Recognition of Lsr2 by a helical minibinder

The surface that the binder covered on Lsr2, a protein from Actinomycetes, was built mostly from helices and neighbouring loops, with tryptophans lying among charged side chains. The binder laid two helices across it. All structures and outcomes described here were computed from a model and, however plausible, remain unverified predictions.

Target sequence: MSDWQREDDSEWLWRISPRDDLLVERLSPRSEVSDFATTEAERDWWLNQLAGYGAQPGDYVVERVPGPLSRAMADDRDRRNRLVDANWARRKAERDARLADEQGKR

Starting binder, 87 residues: MKEELELIIERFLERAKVIISHFLEDIKEIVKHFKNDLKENPENFEEILEDFKEVVKEEIDTFKEEMKNAISKFEFRLKELLKELLS

This is the structural model for those sequences.
């Protein structure tokens, strides 16, 4: 029976994550966050939600990854750290440019 | 049936725990950046504090959206269980 991933679905999950070339800029929270599905029906449902938010077919990568969910999320932690780091770096660069402009007007 | 409902609830709780963990880890990373930036640029304290407030607000908004999505997936799974029972 394939209707439900009711048991330990730890063997494999579907990961839905933004394409890596979007890490430089923070998009919407949904576009920046990896998500995991346990069944094809759940995967397809989530992809449809993302399309409703304006996601294009090429904005996300869909792949099988090993479970359980806690393992899959731990493996994804480094990517999430890079998103946080990039956001701070972007804001710092914008701040530095603004402050330089203010000094130039003085 | 009861087992299926319990698994759907367990999945929601597992996801909620992960969302909370990610939020806390993101805040730790943001605090690290805040401290480092202040150390290197103490004269820019007001601007660095404003960036910190805005970035933390963005993380809170992200947390809210992730929780909303977790709830939506929980509802979807319950609806799929109901469809199975009615078929």
């Amino acid at each position: 029976m394939s209707d439900w991933q009711r048991e330990d679905d730890s063997e494999w999950l579907w990961r839905i994550s933004p394409r890596d070339d979007l890490l430089v800029e923070r998009l919407s929270p949904r576009s920046e966050v990896s998500d995991f599905a346990t069944t094809e029906a759940e995967r397809d449902w989530w992809l449809n939600q993302l399309a409703g938010y304006g996601a294009q077919p090429g904005d996300y990568v869909v792949e099988r990854v090993p479970g359980p969910l806690s393992r899959a999320m731990a493996d994804d932690r480094d990517r999430r750290n890079r998103l946080v780091d990039a956001n701070w770096a972007r804001r710092k660069a914008e701040r530095d440019a603004r402050l330089a402009d203010e000094q130039g007007k003085r | 049936m009861k087992e299926e409902l319990e698994l759907i609830i367990e999945r929601f709780l597992e996801r909620a725990k992960v969302i909370i963990s990610h939020f806390l880890e993101d805040i730790k990373e943001i605090v690290k950046h805040f401290k480092n930036d202040l150390k290197e640029n103490p004269e820019n304290f007001e601007e660095i504090l404003e960036d910190f407030k805005e970035v933390v607000k963005e993380e809170i908004d992200t947390f809210k959206e992730e929780m909303k999505n977790a709830i939506s997936k929980f509802e979807f799974r319950l609806k799929e269980l109901l469809k199975e029972l009615l078929s």

Each mutant was made from the best design so far, called the reference, and compared with it.

With leucine in place of Glu25 and threonine in place of Asn69, the binder was predicted to engage the target about as well as the starting design, which remained the reference. Old and new side chains rested on the same target residues, position 25 on Arg77 and position 69 on Trp46.

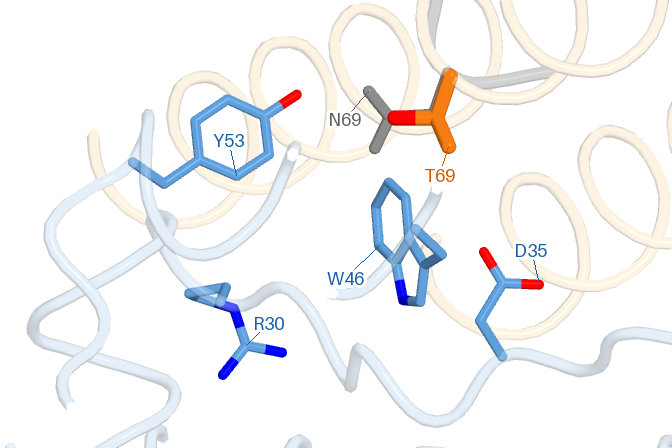
Threonine in place of Asn69 near target Trp46 and Tyr53, with the old side chain gray, the new one orange and target residues blue. Each close-up shows one of several predicted models, with close polar atoms joined by dashes; a bond that most other predictions lack is treated as absent in the text.

Following the introduction of glutamine in place of Glu29 and phenylalanine in place of Lys73, the modelled complex was more stable. Glu29 had lain near the like charge of target Asp85, whereas neutral glutamine hydrogen-bonded to it and to the backbone of target Asn81. Phe73 gave up a salt bridge to target Asp35 and lay against target Glu42, Trp45 and Trp46. Relief of repulsion and aromatic packing were both plausible causes, and both replacements entered the reference.

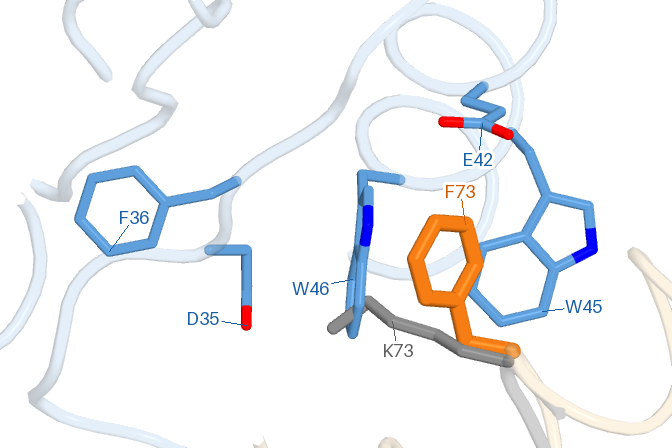
Phenylalanine in place of Lys73, with target Asp35, Glu42, Trp45 and Trp46.

Phenylalanine in place of Glu4, glycine in place of Glu47, and arginine in place of both Asp61 and Phe73 gave a binder predicted to be looser than the reference. Arg73 formed salt bridges with target Asp35 and Glu42 but left target Trp46, while Gly47 lost the packing against target Arg95 and Leu99. The new charge pairs apparently failed to make up for the losses.

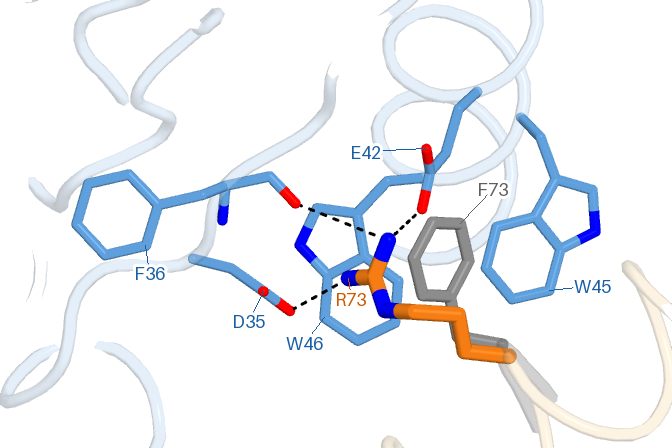
Arginine in place of Phe73, with target Asp35, Glu42, Trp45 and Trp46.

Asparagine in place of His22 and alanine in place of Glu84 left computed binding flat, and neither was kept. Asn22 reproduced the histidine's hydrogen bonds to target Arg77 and its packing on target Arg80, suggesting that a smaller polar group sufficed. Ala84 lost touch with target Trp4.

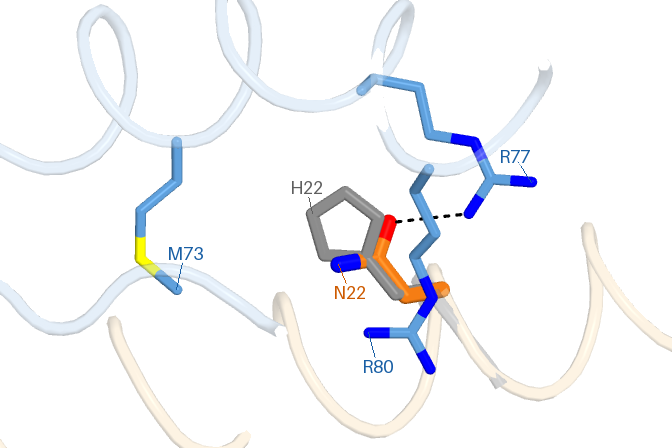
Asparagine in place of His22, with target Met73, Arg77 and Arg80.

With asparagine in place of Arg11, glutamate in place of Asp61, methionine in place of Asn69 and proline in place of Ser72, predicted binding rose. Asn69 had touched target Trp46 and Tyr53; the longer, nonpolar methionine also reached Trp45 and Gln49. Asn11 traded a salt bridge with target Glu7 for hydrogen bonds to the target backbone at Gln5 and Glu7. Pro72 stayed on target Trp45, and Glu61 only grazed target Pro29. Fuller coverage of the aromatic patch may have helped, although no replacement was tested alone. All four were carried forward.

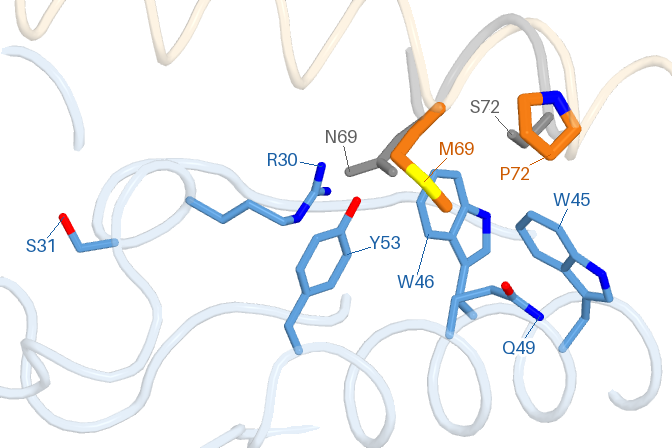
Methionine in place of Asn69 and proline in place of Ser72, with target Trp45, Trp46, Gln49 and Tyr53.

With valine in place of Glu14, aspartate in place of Glu25, methionine in place of Ile48 and tyrosine in place of Glu84, the target was engaged about equally well in the model. Val14 removed a like charge near target Asp8, and Met48 settled against target Arg95. Tyr84 packed against target Trp4 where glutamate had made a hydrogen bond. The reference stood.

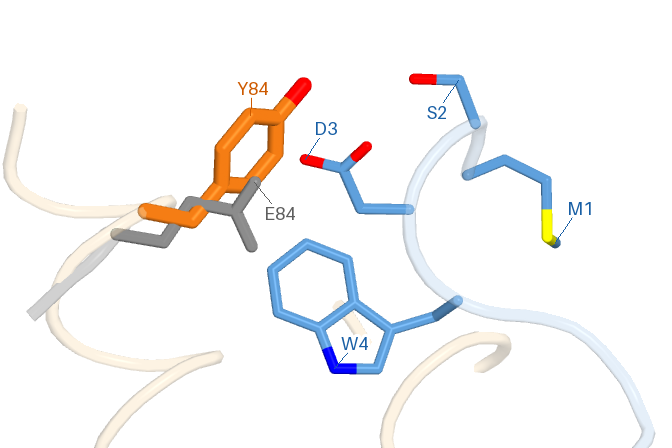
Tyrosine in place of Glu84, with target Asp3 and Trp4.

Following the introduction of tyrosine in place of both Leu7 and His33, and aspartate in place of both Asn44 and Glu54, the complex was predicted to be about equally stable. Tyr33 preserved the histidine's contacts with target Asp85 and Trp88. Asp54 gained a salt bridge to target Arg91, while Tyr7 held target Trp4 but lost Gln5 and Arg6. Gains and losses may have cancelled, and nothing was retained.

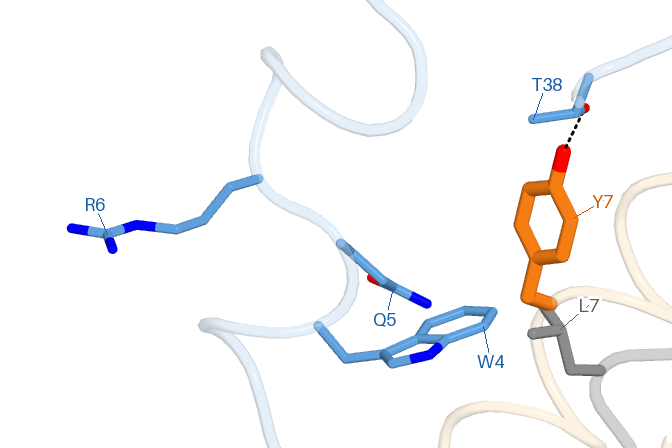
Tyrosine in place of Leu7, with target Trp4, Gln5 and Arg6.

Asparagine in place of Leu7, leucine in place of Asp37, glutamate in place of Ile48 and phenylalanine in place of Glu54 produced a binder expected to be looser than the reference. Asp37 had touched target Trp88 and Lys92 and paired with Arg95, whereas leucine scarcely reached Trp88. Asn7 kept only Trp4 of its target partners, and binder His22 lost its hydrogen bonds to target Arg77. Removing an acid from a basic patch was one plausible cost among several.

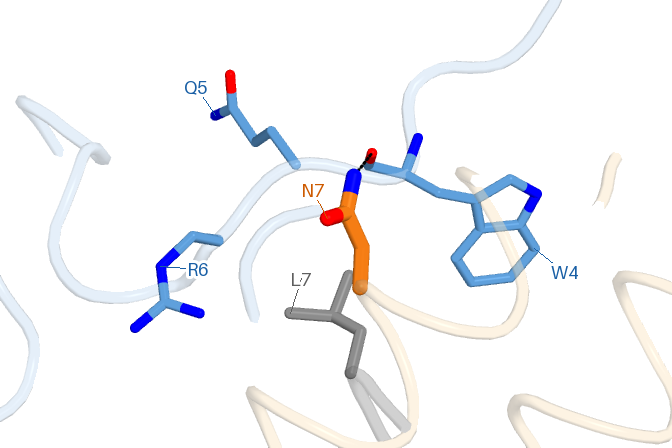
Asparagine in place of Leu7, with target Trp4, Gln5 and Arg6.

Isoleucine in place of Leu82 and alanine in place of Glu84 left predicted binding flat and the reference unchanged. Position 82 had no lasting target contact in either form. Ala84 gave up a hydrogen bond to target Trp4 but also removed a like charge near target Asp3.

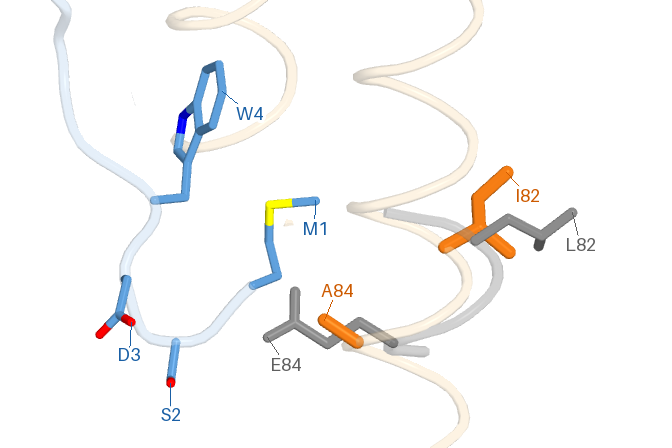
Alanine in place of Glu84 and isoleucine in place of Leu82, with target Asp3 and Trp4.

With glycine in place of Lys17, phenylalanine in place of Val18, asparagine in place of His22 and valine in place of Ile71, computed binding rose, and this mutant became the reference. Val18 had touched only target Met73; the larger ring spanned Leu69, Ser70 and Met73. Positions 17 and 71 made no lasting target contact, and Asn22 had appeared earlier in a neutral mutant. Wider nonpolar contact by Phe18 was therefore a reasonable, though unproven, explanation.

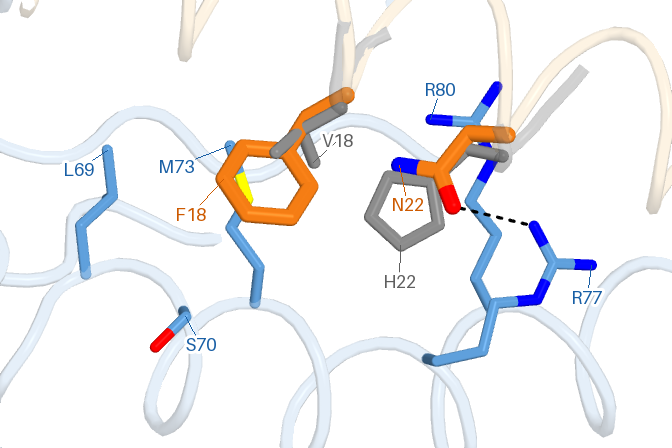
Asparagine in place of His22 and phenylalanine in place of Val18, with target Leu69, Ser70, Met73 and Arg77.

With glutamate in place of Lys53 and serine in place of Pro72, the target was predicted to be engaged less well than by the reference. Serine lay against target Trp45 as proline had, and position 53 stayed clear of the target. Contacts at these two sites did not explain the decline.

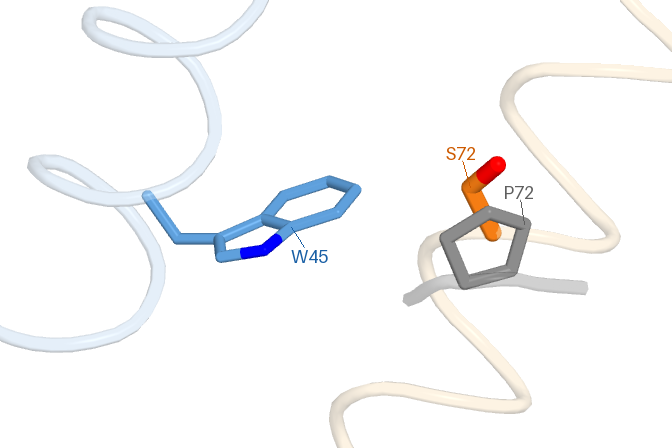
Serine in place of Pro72, with target Trp45.

Following the introduction of tyrosine in place of Glu65 and leucine in place of Phe73, the modelled complex was less stable. Tyr65 shifted from target Pro29 to Arg30 and lost the hydrogen bond to target Tyr53. Leu73, like arginine before it, failed to reach target Trp46. This suggested a benefit from covering both tryptophans, although the replacement at 65 could also have been responsible.

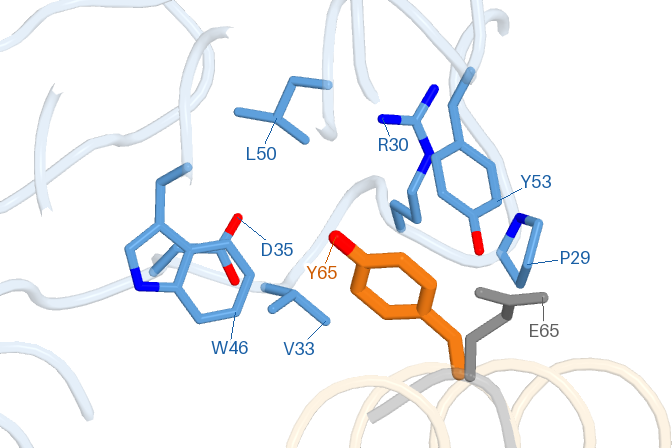
Tyrosine in place of Glu65, with target Pro29, Arg30 and Tyr53.

Asparagine in place of His33 and histidine in place of Glu59 gave a binder predicted to be about as tight as the reference, which was retained. Asn33 still hydrogen-bonded to target Asp85 and touched target Trp88. His59 turned a like-charge approach to target Glu32 into a hydrogen bond, without evident net benefit.

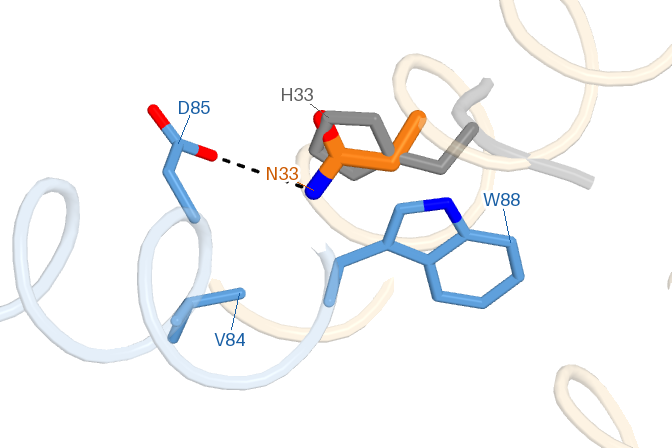
Asparagine in place of His33, with target Val84, Asp85 and Trp88.

Lysine in place of Pro72 and serine in place of Arg77 on the binder brought predicted binding down. Binder Arg77 had rested on target Trp4 and formed salt bridges with target Glu7 and Glu42, all of which the short serine lost. Lys72 stayed on target Trp45 and added a hydrogen bond to target Gln49. The missing arginine offered the clearer explanation, but removing the proline may also have mattered.

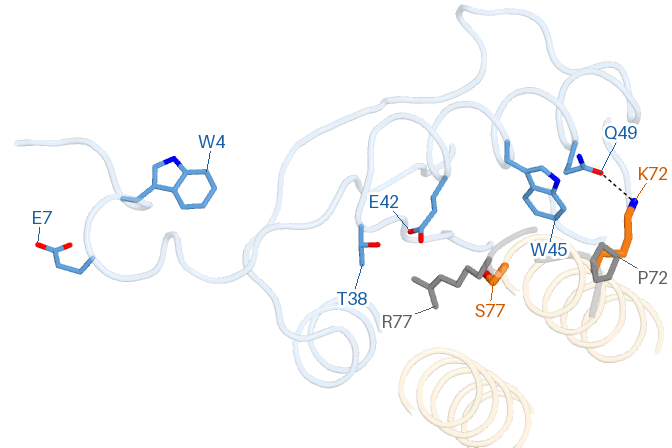
Serine in place of binder Arg77 and lysine in place of Pro72, with target Trp4, Glu7, Glu42 and Trp45.

With valine in place of each of Arg15, Glu65 and Glu80, and tyrosine in place of Thr62, modelled binding fell. Val15 lost a salt bridge to target Glu7 and a hydrogen bond to the backbone of target Phe36, and Val65 could not hydrogen-bond to target Tyr53. Tyr62 bonded to target Ser31 instead of the Pro29 backbone. The loss of polar links probably contributed.

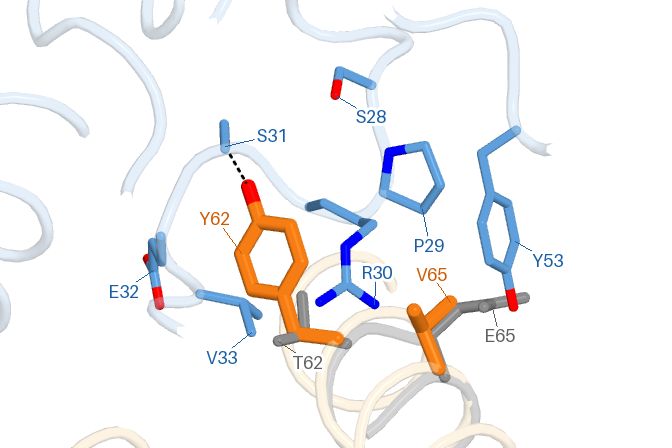
Tyrosine in place of Thr62 and valine in place of Glu65, with target Pro29, Ser31 and Tyr53.

With valine in place of Leu24 and leucine in place of Asn44, predicted engagement roughly matched that of the reference, and neither was adopted. Position 24 had no lasting target contact, and position 44, in the binder's connecting loop, lay against target Leu99 with either side chain.

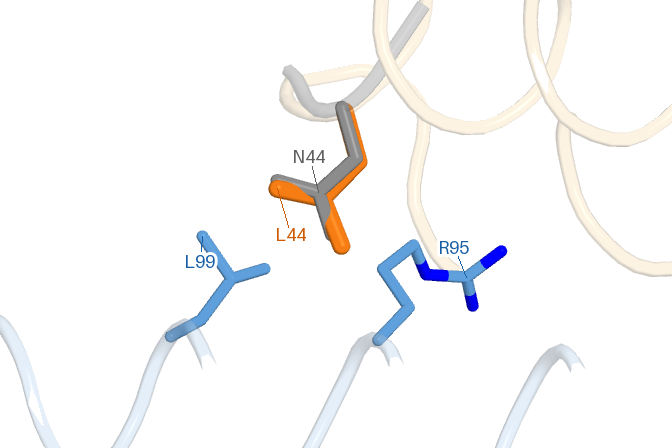
Leucine in place of Asn44, with target Arg95 and Leu99.

Following the introduction of glutamate in place of Leu7 and glutamine in place of Asp51, the computed complex was about equally stable, and the reference stood. Gln51 exchanged a salt bridge with target Arg95 for hydrogen bonds to that residue and to the backbone of target Trp88. Binder position 7 lost its contacts with target Trp4, Gln5 and Arg6, so these were either dispensable or compensated.

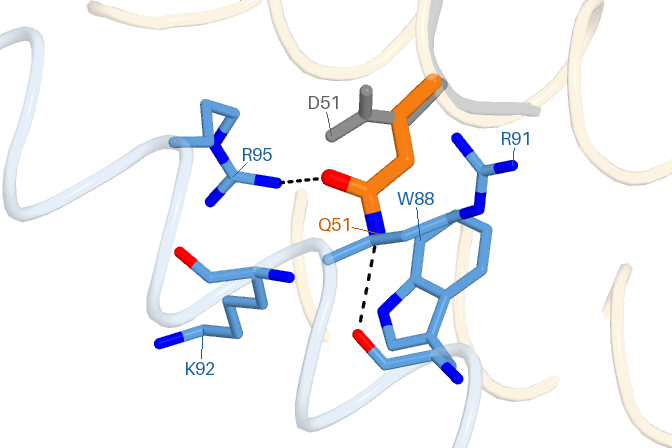
Glutamine in place of Asp51, with target Trp88, Arg91 and Arg95.

The best design overall carried Asn11, Gly17, Phe18, Asn22, Gln29, Glu61, Met69, Val71, Pro72 and Phe73. It was predicted to bind far better than the starting design, and its interface was modelled with confidence.

Final binder: MKEELELIIENFLERAGFIISNFLEDIKQIVKHFKNDLKENPENFEEILEDFKEVVKEEIETFKEEMKMAVPFFEFRLKELLKELLS

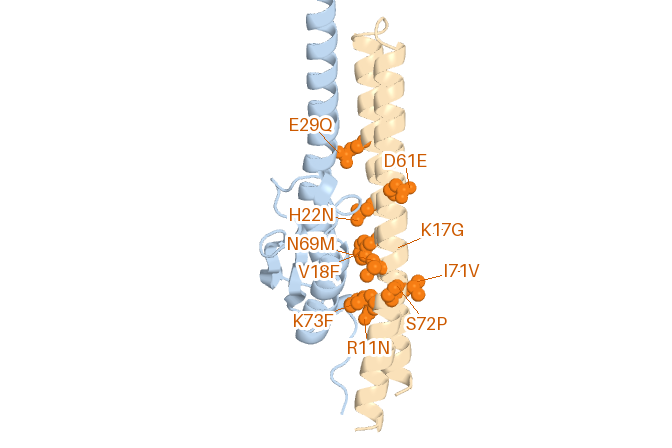
The whole final complex, with the target pale blue, the binder pale orange and side chains that differ from the start as orange spheres.

The predictions favored large nonpolar side chains over two target patches: binder Met69 and Phe73, flanked by Pro72 and Phe76, around Trp45 and Trp46, and binder Phe18 across Leu69 and Met73. Beside target Asp85 they favored a neutral hydrogen-bonding group at position 29, while positions 22 and 33 each accepted more than one polar side chain. The better designs also kept binder Arg15 and Arg77 facing target acids, Asp37 facing target Arg95, and Glu65 bonded to target Tyr53. Because replacements came in groups, these assignments remained inferences. On that footing, the changes to avoid were an acid at 29, loss of the ring at 73 or the proline at 72, and short or nonpolar side chains in place of the charged anchors at 15, 37, 65 and 77.